Engineer: The target is a thioesterase, with this sequence: MTHEPTASGAVDERLSDRGTGELATKMGMEITELSAERAVGSIPVEGNRQPVGLLHGGAYVVLAESLGSMAANVHAGPGRYAVGIELSASHSRSATSGRVTGTCTAIHLGGTLTTHEIVLTDDEGRRCSTVRITNMIRERR

The starting minibinder is: SEEERVVRMAEAAFQMSLDDRGFVMKQLKKLMERKVKDEKAKERAKKILNESFERVSKELDEEDVEILKAYKDELLAALS

The two are predicted to dock like this:
Amino acid sequence: MTHEPTASGAVDERLSDRGTGELATKMGMEITELSAERAVGSIPVEGNRQPVGLLHGGAYVVLAESLGSMAANVHAGPGRYAVGIELSASHSRSATSGRVTGTCTAIHLGGTLTTHEIVLTDDEGRRCSTVRITNMIRERR
Amino acid sequence: SEEERVVRMAEAAFQMSLDDRGFVMKQLKKLMERKVKDEKAKERAKKILNESFERVSKELDEEDVEILKAYKDELLAALS
């Protein structure tokens, strides 16, 4: 038996099918600022540790990629979308507890390419990683 | 102002690509429920949501407008 969506139930069902952010959710990611020029988010160390107990090096990258991609998609707008085409990361300090915060800022917001830098810091403000990501802006079909 | 940041995030969320919007909208809902308490901030946020919806809807097909409207209505409810 098929139902037409209702206002409350329809939103939850359609949201679950489109852009739910499964990995971001699994990692405990939170976003607190978003624009094309700047984005800020965080992940907990707990639940994202590598085998000896430090924040997994890949977890920095997932947070950074997410922030850069979201910022690029704000730049792209509803008629286009951003595709990550290059990312580099240099990890310089371990994180052992609390949350790691990513601060994403635009280096370049172009018609075809965007470049963002994401600095990842621990709860004491110490730099743990530096990431640069390039997104290509594509037209929707 | 934390409330101002949430309002600016709402503007960004309505401008962004449709493909990544769901997670951002869930984060916004949480922030609006927890951080937007001032009645002036609520009024501004509601105005921005409605204006952004109208502007962006002109660029979307009917199915996507329906989805965006559902997001808007959920965020408006969070500001109640």

Analyst: Every structure and binding outcome here is a prediction, and none is a measurement.

Engineer: Tell me if L to A at position 31 of the binder compromises binding.

Analyst: Yes, predicted binding is compromised. L31, in the binder's second helix, rests against target T32, while alanine makes no lasting contact and is probably too short to reach. The starting design stays.

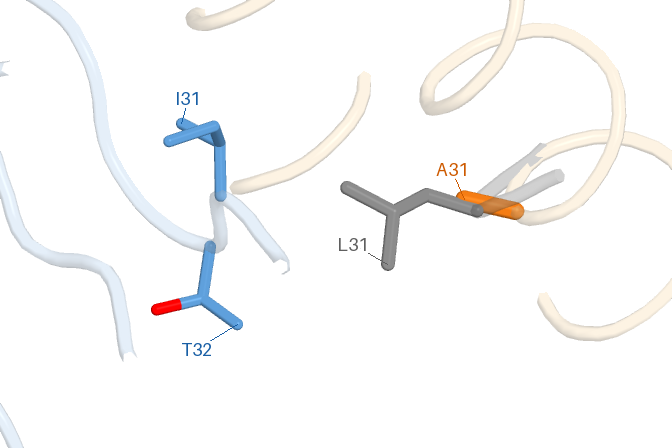
L to A at position 31 beside target I31 and T32, with the old side chain gray, the new one orange and target residues blue. Throughout, dashed lines are the polar contacts of just the one model drawn; some don't hold up in repeat predictions, and the text doesn't count them.

Engineer: Does F to V at position 23 represent an improvement?

Analyst: No, a predicted regression. F23, also in helix 2, lies against target G21, A24, M29 and I31. Valine reaches only G21, which suggests that this largely nonpolar patch needs a broad side chain to cover it.

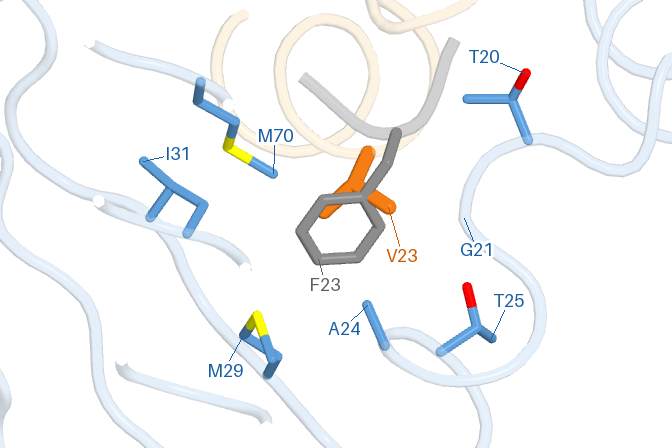
F to V at position 23, with target G21, A24, M29 and I31.

Engineer: Say whether S to E at position 17, D to T at 20 and E to Q at 66 raise binding.

Analyst: They don't; predicted binding is flat. In the binder's loop, S17 hydrogen-bonds to the backbone of target N73 and R80 and touches Y81, whereas E17 forms a salt bridge with target R140. T20 replaces a hydrogen bond to target N73 with packing. Q66 gives up the salt bridge to target R14, but binder E63 takes it over. The gains and losses may cancel.

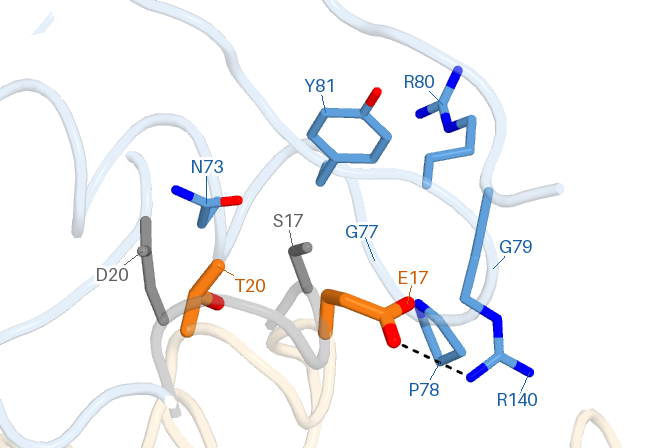
S to E at position 17 and D to T at 20, with target N73, R80, Y81 and R140.

Engineer: Is combining A to G at position 12, V to A at 56 and A to E at 70 harmful or helpful?

Analyst: Neither, according to the prediction. G12 loses most of alanine's contact with target L34 and V74, and A56 only grazes target P78. Position 70 trades packing against target V11 for a salt bridge with R14, which may compensate.

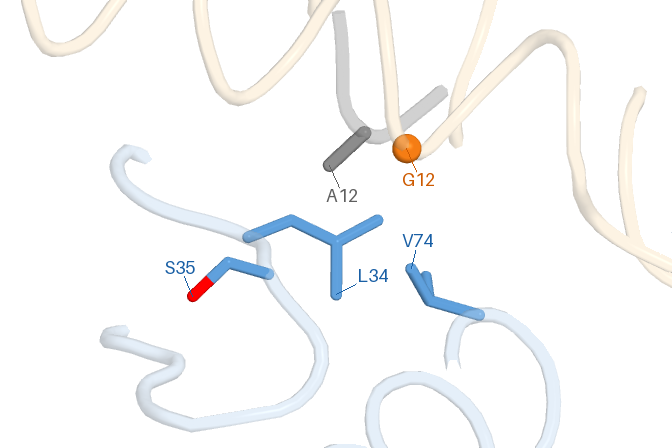
A to G at position 12, with target L34, S35 and V74.

Engineer: Would you expect Q to T at position 15, L to Y at 18 and E to F at 74 to help the binder engage?

Analyst: No, modelled engagement seems unaffected. T15 stays peripheral, like the glutamine. Y18 reaches target N73, and F74 removes a negative charge near target D12 while adding contact with L15. Binder D20 loses its hydrogen bond to target N73, however, and the extra packing brings no net gain.

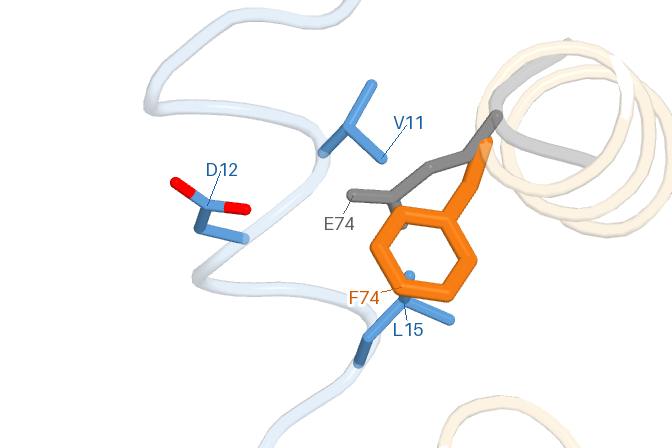
E to F at position 74, with target V11, D12 and L15.

Engineer: Tell me if E to M at position 59, A to W at 70 and Y to V at 71 compromise binding.

Analyst: Yes, binding is predicted to weaken. In helix 4, Y71 leans on target L15, and valine loses that contact. Position 70 moves from target V11 to D12, while 59 still only skims target P78. Uncovering L15 is a plausible cost, though these substitutions aren't separated.

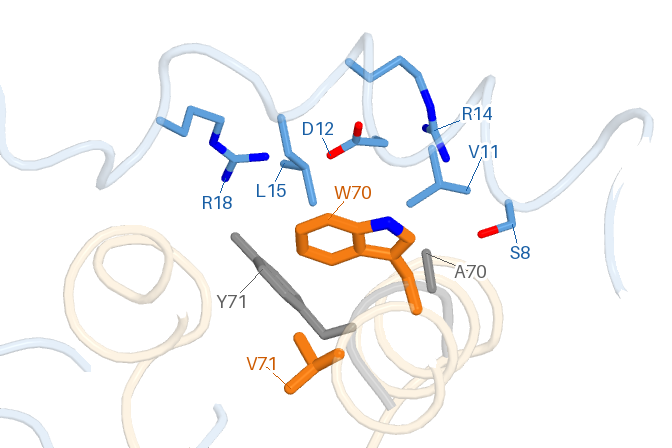
A to W at position 70 and Y to V at 71, with target V11, D12 and L15.

Engineer: Is the design with Q to F at position 15, D to E at 19 and I to F at 67 an improvement?

Analyst: No, a computed regression. F15 gains packing against target P78, and position 67 shifts from target R18 to R14 and L15. E19 keeps aspartate's charge but loses its salt bridge to target R140, so side-chain length may matter in this loop.

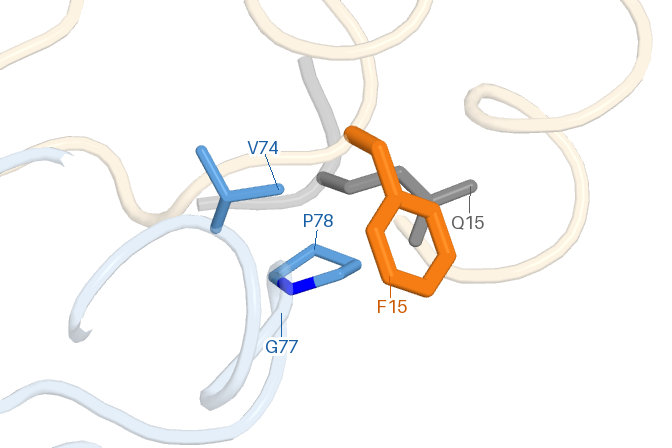
Q to F at position 15, with target V74, G77 and P78.

Engineer: Say whether M to Q at position 16, Q to Y at 27 and Y to F at 71 raise binding.

Analyst: They don't; they lower predicted binding sharply, and the binder can't be placed reliably. Beforehand, M16 nestles against target M70, N73 and V74, Q27 hydrogen-bonds to the backbone of target I31, and Y71 covers target L15. Making 16 polar or losing the amide at 27 could be responsible.

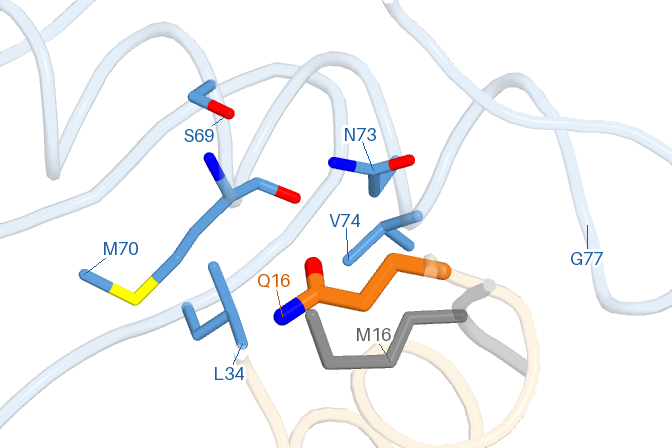
M to Q at position 16, laid onto the earlier design's pose, with target M70, N73 and V74.

Engineer: Are D to Q at position 19, V to Y at 24 and Q to F at 27 harmful or helpful?

Analyst: Very harmful, the prediction suggests, with no trustworthy bound arrangement. V24 fits against target L34 and M70, where tyrosine may be too large. Q19 lacks the charge that pairs with target R140, and the F27 ring cannot replace the hydrogen bond to target I31. Any of these could contribute.

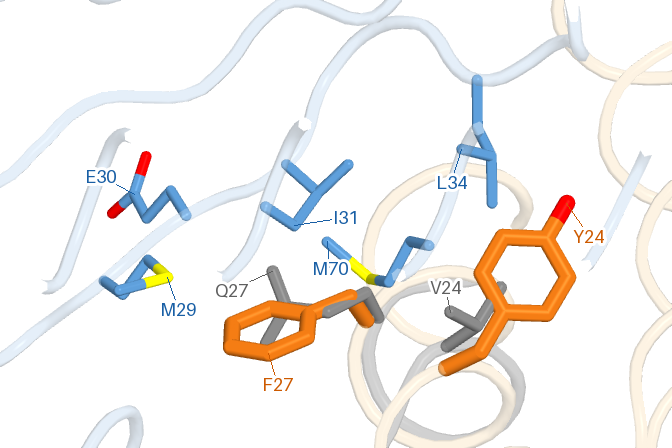
Q to F at position 27 and V to Y at 24, with target E30, I31, L34 and M70.

Engineer: Would you expect M to F at position 9 to help?

Analyst: Yes, it is predicted to help. M9, in helix 1, touches target I31 and T32. Phenylalanine keeps both and extends to E33 and L34, so its flat ring probably covers this strand better. Although binder D20 loses its hydrogen bond to target N73, this becomes the best design so far, and F9 carries forward.

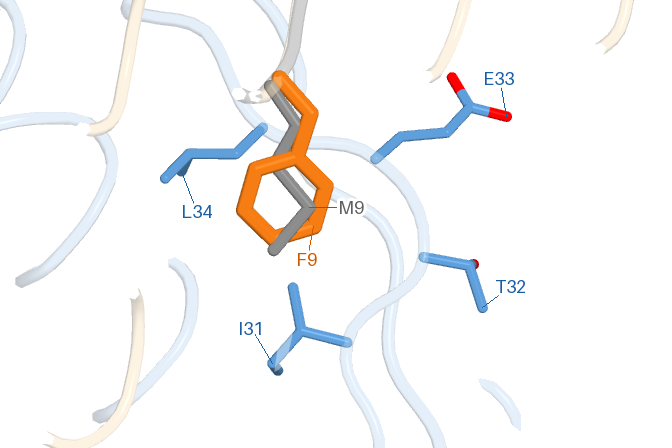
M to F at position 9, with target I31, T32, E33 and L34.

Engineer: Tell me if F to T at position 9, M to K at 16 and L to E at 31 compromise binding.

Analyst: Yes, predicted binding is severely compromised, and no dependable complex emerges. Threonine removes the ring from the target strand, and lysine brings a charge to the position facing target M70 and V74. Binder L31 only brushes target T32 by now, so the other substitutions seem likelier causes.

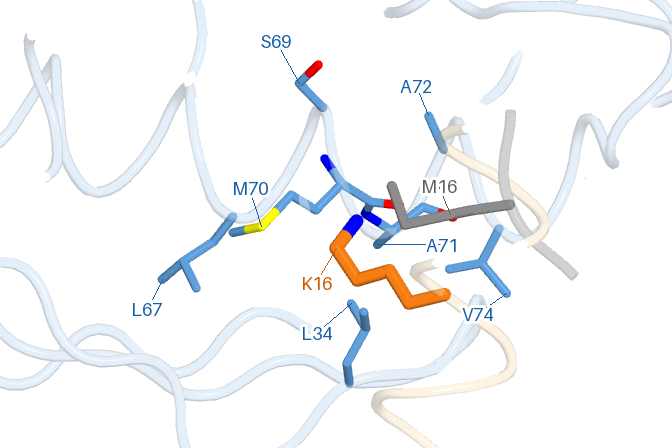
M to K at position 16, laid onto the earlier design's pose, with target L34, M70 and V74.

Engineer: Does Y to K at position 71 represent an improvement?

Analyst: No, a modelled regression. Lysine forms a salt bridge with target D17 but gives up tyrosine's packing against L15. Binder I67 picks up contact with that leucine, while binder V56 loses target P78. In this setting, the new charge pair apparently doesn't repay the lost packing.

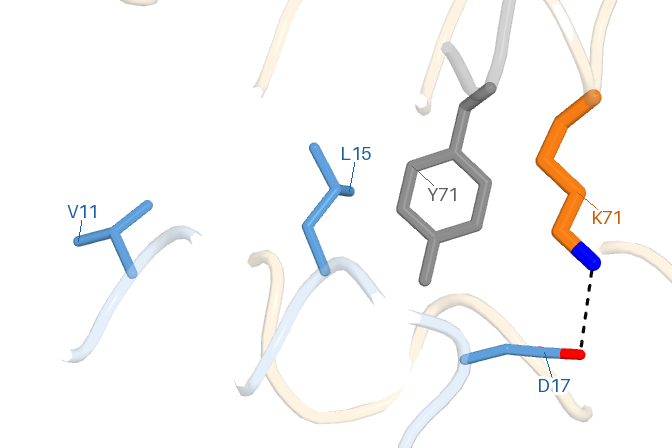
Y to K at position 71, with target V11, L15 and D17.

Engineer: Say whether Q to N at position 15, L to P at 18 and D to I at 20 raise binding.

Analyst: They do, in the prediction. The old residues make little or no contact. Now N15 hydrogen-bonds to the backbone of target V74, P18 rests on target R140, and I20 takes over packing against target N73 from binder S17. Proline may also stiffen the loop. The credit can't be divided, and all three join the best design so far.

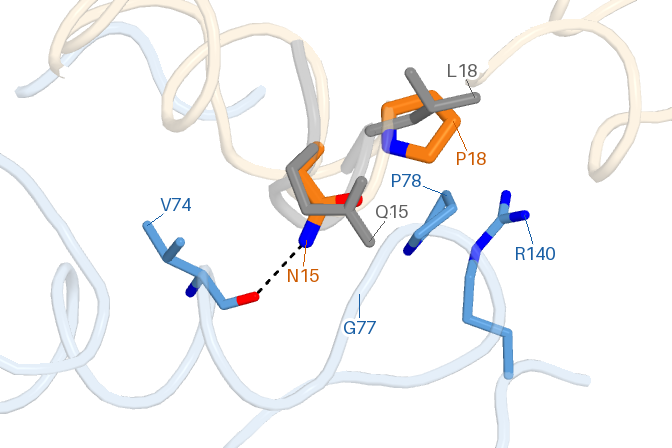
Q to N at position 15 and L to P at 18, with target V74, G77, P78 and R140.

Engineer: Are N to S at position 15, M to Q at 16 and A to I at 77 harmful or helpful?

Analyst: Very harmful to predicted binding. S15 loses the hydrogen bond to target V74. Q16 touches target M70 and bonds to its backbone, but lets go of N73 and V74, and binder P18 and D19 lose target R140. Position 77 makes no stable contact either way. A polar residue at 16 is again a suspect, though it is never changed alone.

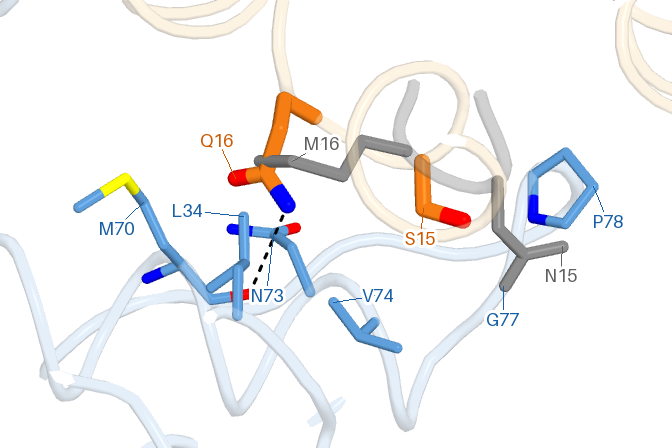
M to Q at position 16 and N to S at 15, with target M70, N73 and V74.

Engineer: Would you expect E to P at position 39, I to Y at 67 and Y to K at 71 to help?

Analyst: Yes, they are expected to help. I67 only grazes target L15 and R18, whereas Y67 packs against both and hydrogen-bonds to the R18 backbone. K71 again trades target L15 for a salt bridge with D17. That substitution hurts alone, so Y67 may supply the aromatic packing it removes. Position 39 holds no target contact before or after. All three carry forward.

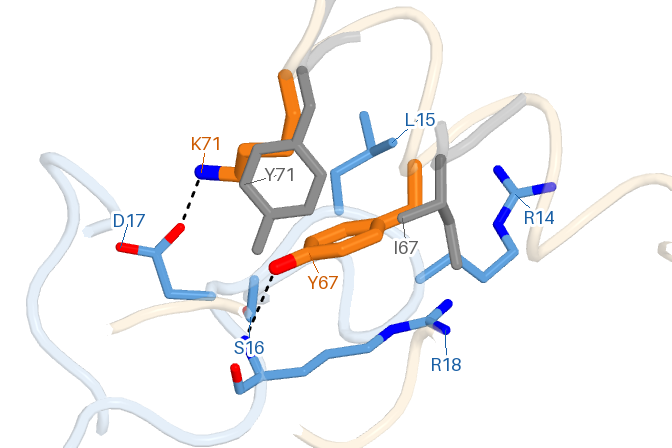
I to Y at position 67 and Y to K at 71, with target L15, D17 and R18.

Engineer: Tell me if E to L at position 3, R to N at 21 and A to E at 77 compromise binding.

Analyst: They don't; they strengthen predicted binding. R21 hardly meets the target, but N21 makes a backbone-to-backbone hydrogen bond with target R18, and binder F23 gains contact with target T20. Removing a positive charge near R18 may let the chains approach. Positions 3 and 77 stay off the interface, though they can't be ruled out. This is now the best design so far.

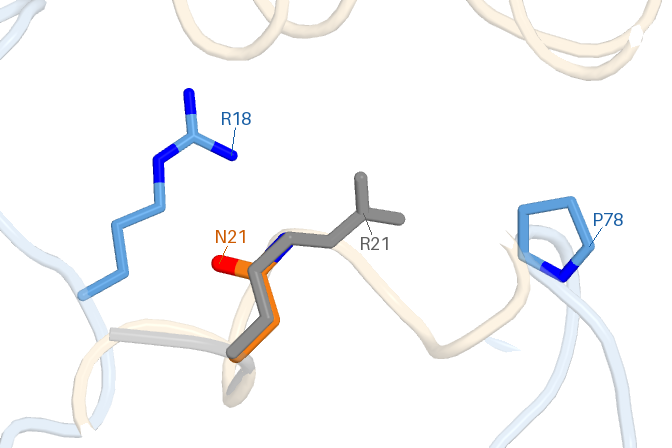
R to N at position 21, with target R18 and P78.

Engineer: Is the design with R to T at position 8, N to Y at 15 and I to L at 20 an improvement?

Analyst: No; computed binding is neither better nor worse. Y15 exchanges the hydrogen bond to target V74 for packing against G77 and P78, perhaps offsetting L20's looser contact with target N73. Position 8 remains at the fringe, near target L34 and S35. These substitutions aren't kept.

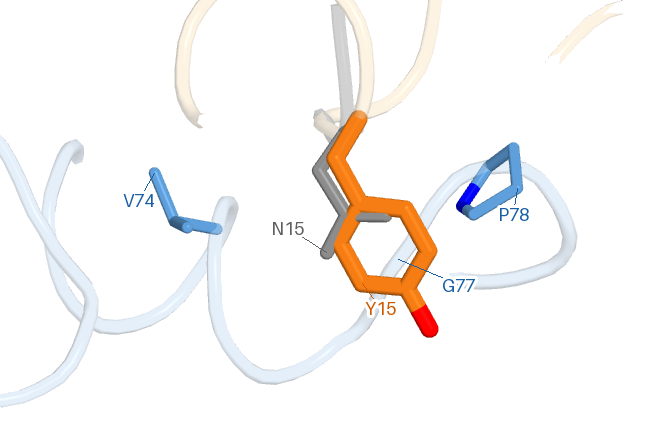
N to Y at position 15, with target V74, G77 and P78.

Engineer: Say whether A to G at position 12, F to R at 14 and F to H at 23 raise binding.

Analyst: They don't; predicted binding falls steeply, leaving the binder's placement uncertain. Histidine is smaller and more polar than F23, which covers the patch around target A24, M29 and I31. G12 is tolerated in an earlier combination and F14 scarcely reaches target P78, so position 23 is the leading suspect, although the others could unsettle helix 1.

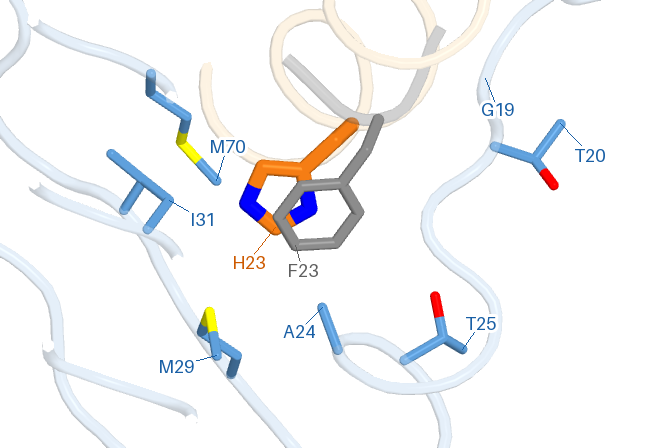
F to H at position 23, laid onto the earlier design's pose, with target T20, A24, M29 and I31.

Engineer: Are R to I at position 8, G to V at 22 and V to H at 56 harmful or helpful?

Analyst: Very harmful, as modelled, and the binder shifts. The G22 backbone hydrogen-bonds to target R18 and G19, and valine loses those bonds, plausibly because its side chain blocks such a close approach. H56 loses target P78, while position 8 stays marginal. The binder's loop also gives up contacts with target R140 and R18.

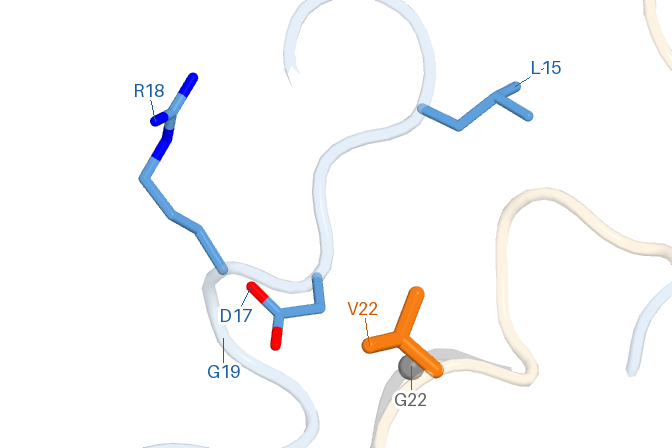
G to V at position 22, with target L15, D17, R18 and G19.

Engineer: Which design is best overall?

Analyst: The one that adds L3, F9, N15, P18, I20, N21, P39, Y67, K71 and E77 to the starting binder. It is predicted to bind far better than the start, with a confidently modelled interface.

Its sequence is: SELERVVRFAEAAFNMSPDINGFVMKQLKKLMERKVKDPKAKERAKKILNESFERVSKELDEEDVEYLKAKKDELLEALS

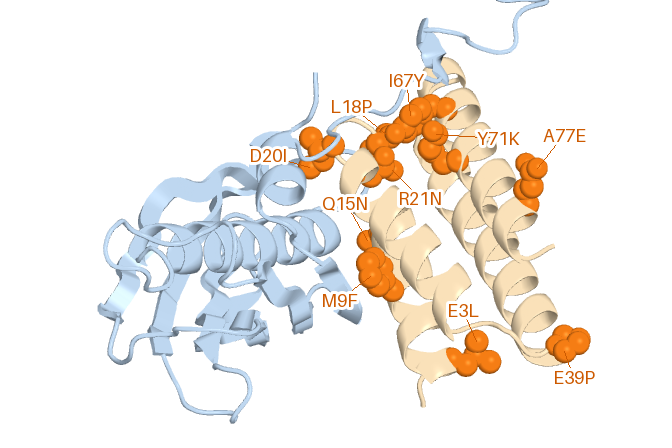
The whole final complex, with the target pale blue, the binder pale orange and side chains that differ from the start as orange spheres.

Engineer: What does this target want from a binder?

Analyst: The predictions favor a nonpolar center. That means phenylalanine at binder position 9 along the target strand from I31 to L34, and at 23 over target A24, M29 and I31. Single substitutions support both. Combined substitutions suggest keeping methionine at 16 against target N73 and V74, a compact valine at 24, and glutamine at 27 to bond with the target's I31 backbone.

Around that center, they favor close backbone pairing between binder positions 21 to 23 and target R18 and G19, with glycine at 22. Binder N15, P18 and I20 help as a group. Acidic binder residues D19, D64 and E66 meet the target's arginines at 14, 18, 140 and 141. An aromatic residue near target L15 also seems useful, and binder K71 appears in an improved design only alongside Y67.

They disfavor shrinking binder F23 or, in the starting design, L31. The largest predicted losses come from combinations with a polar or charged residue at 16, histidine at 23, aromatics at 24 or 27, or valine at 22, so those are best avoided even though none is isolated as the cause.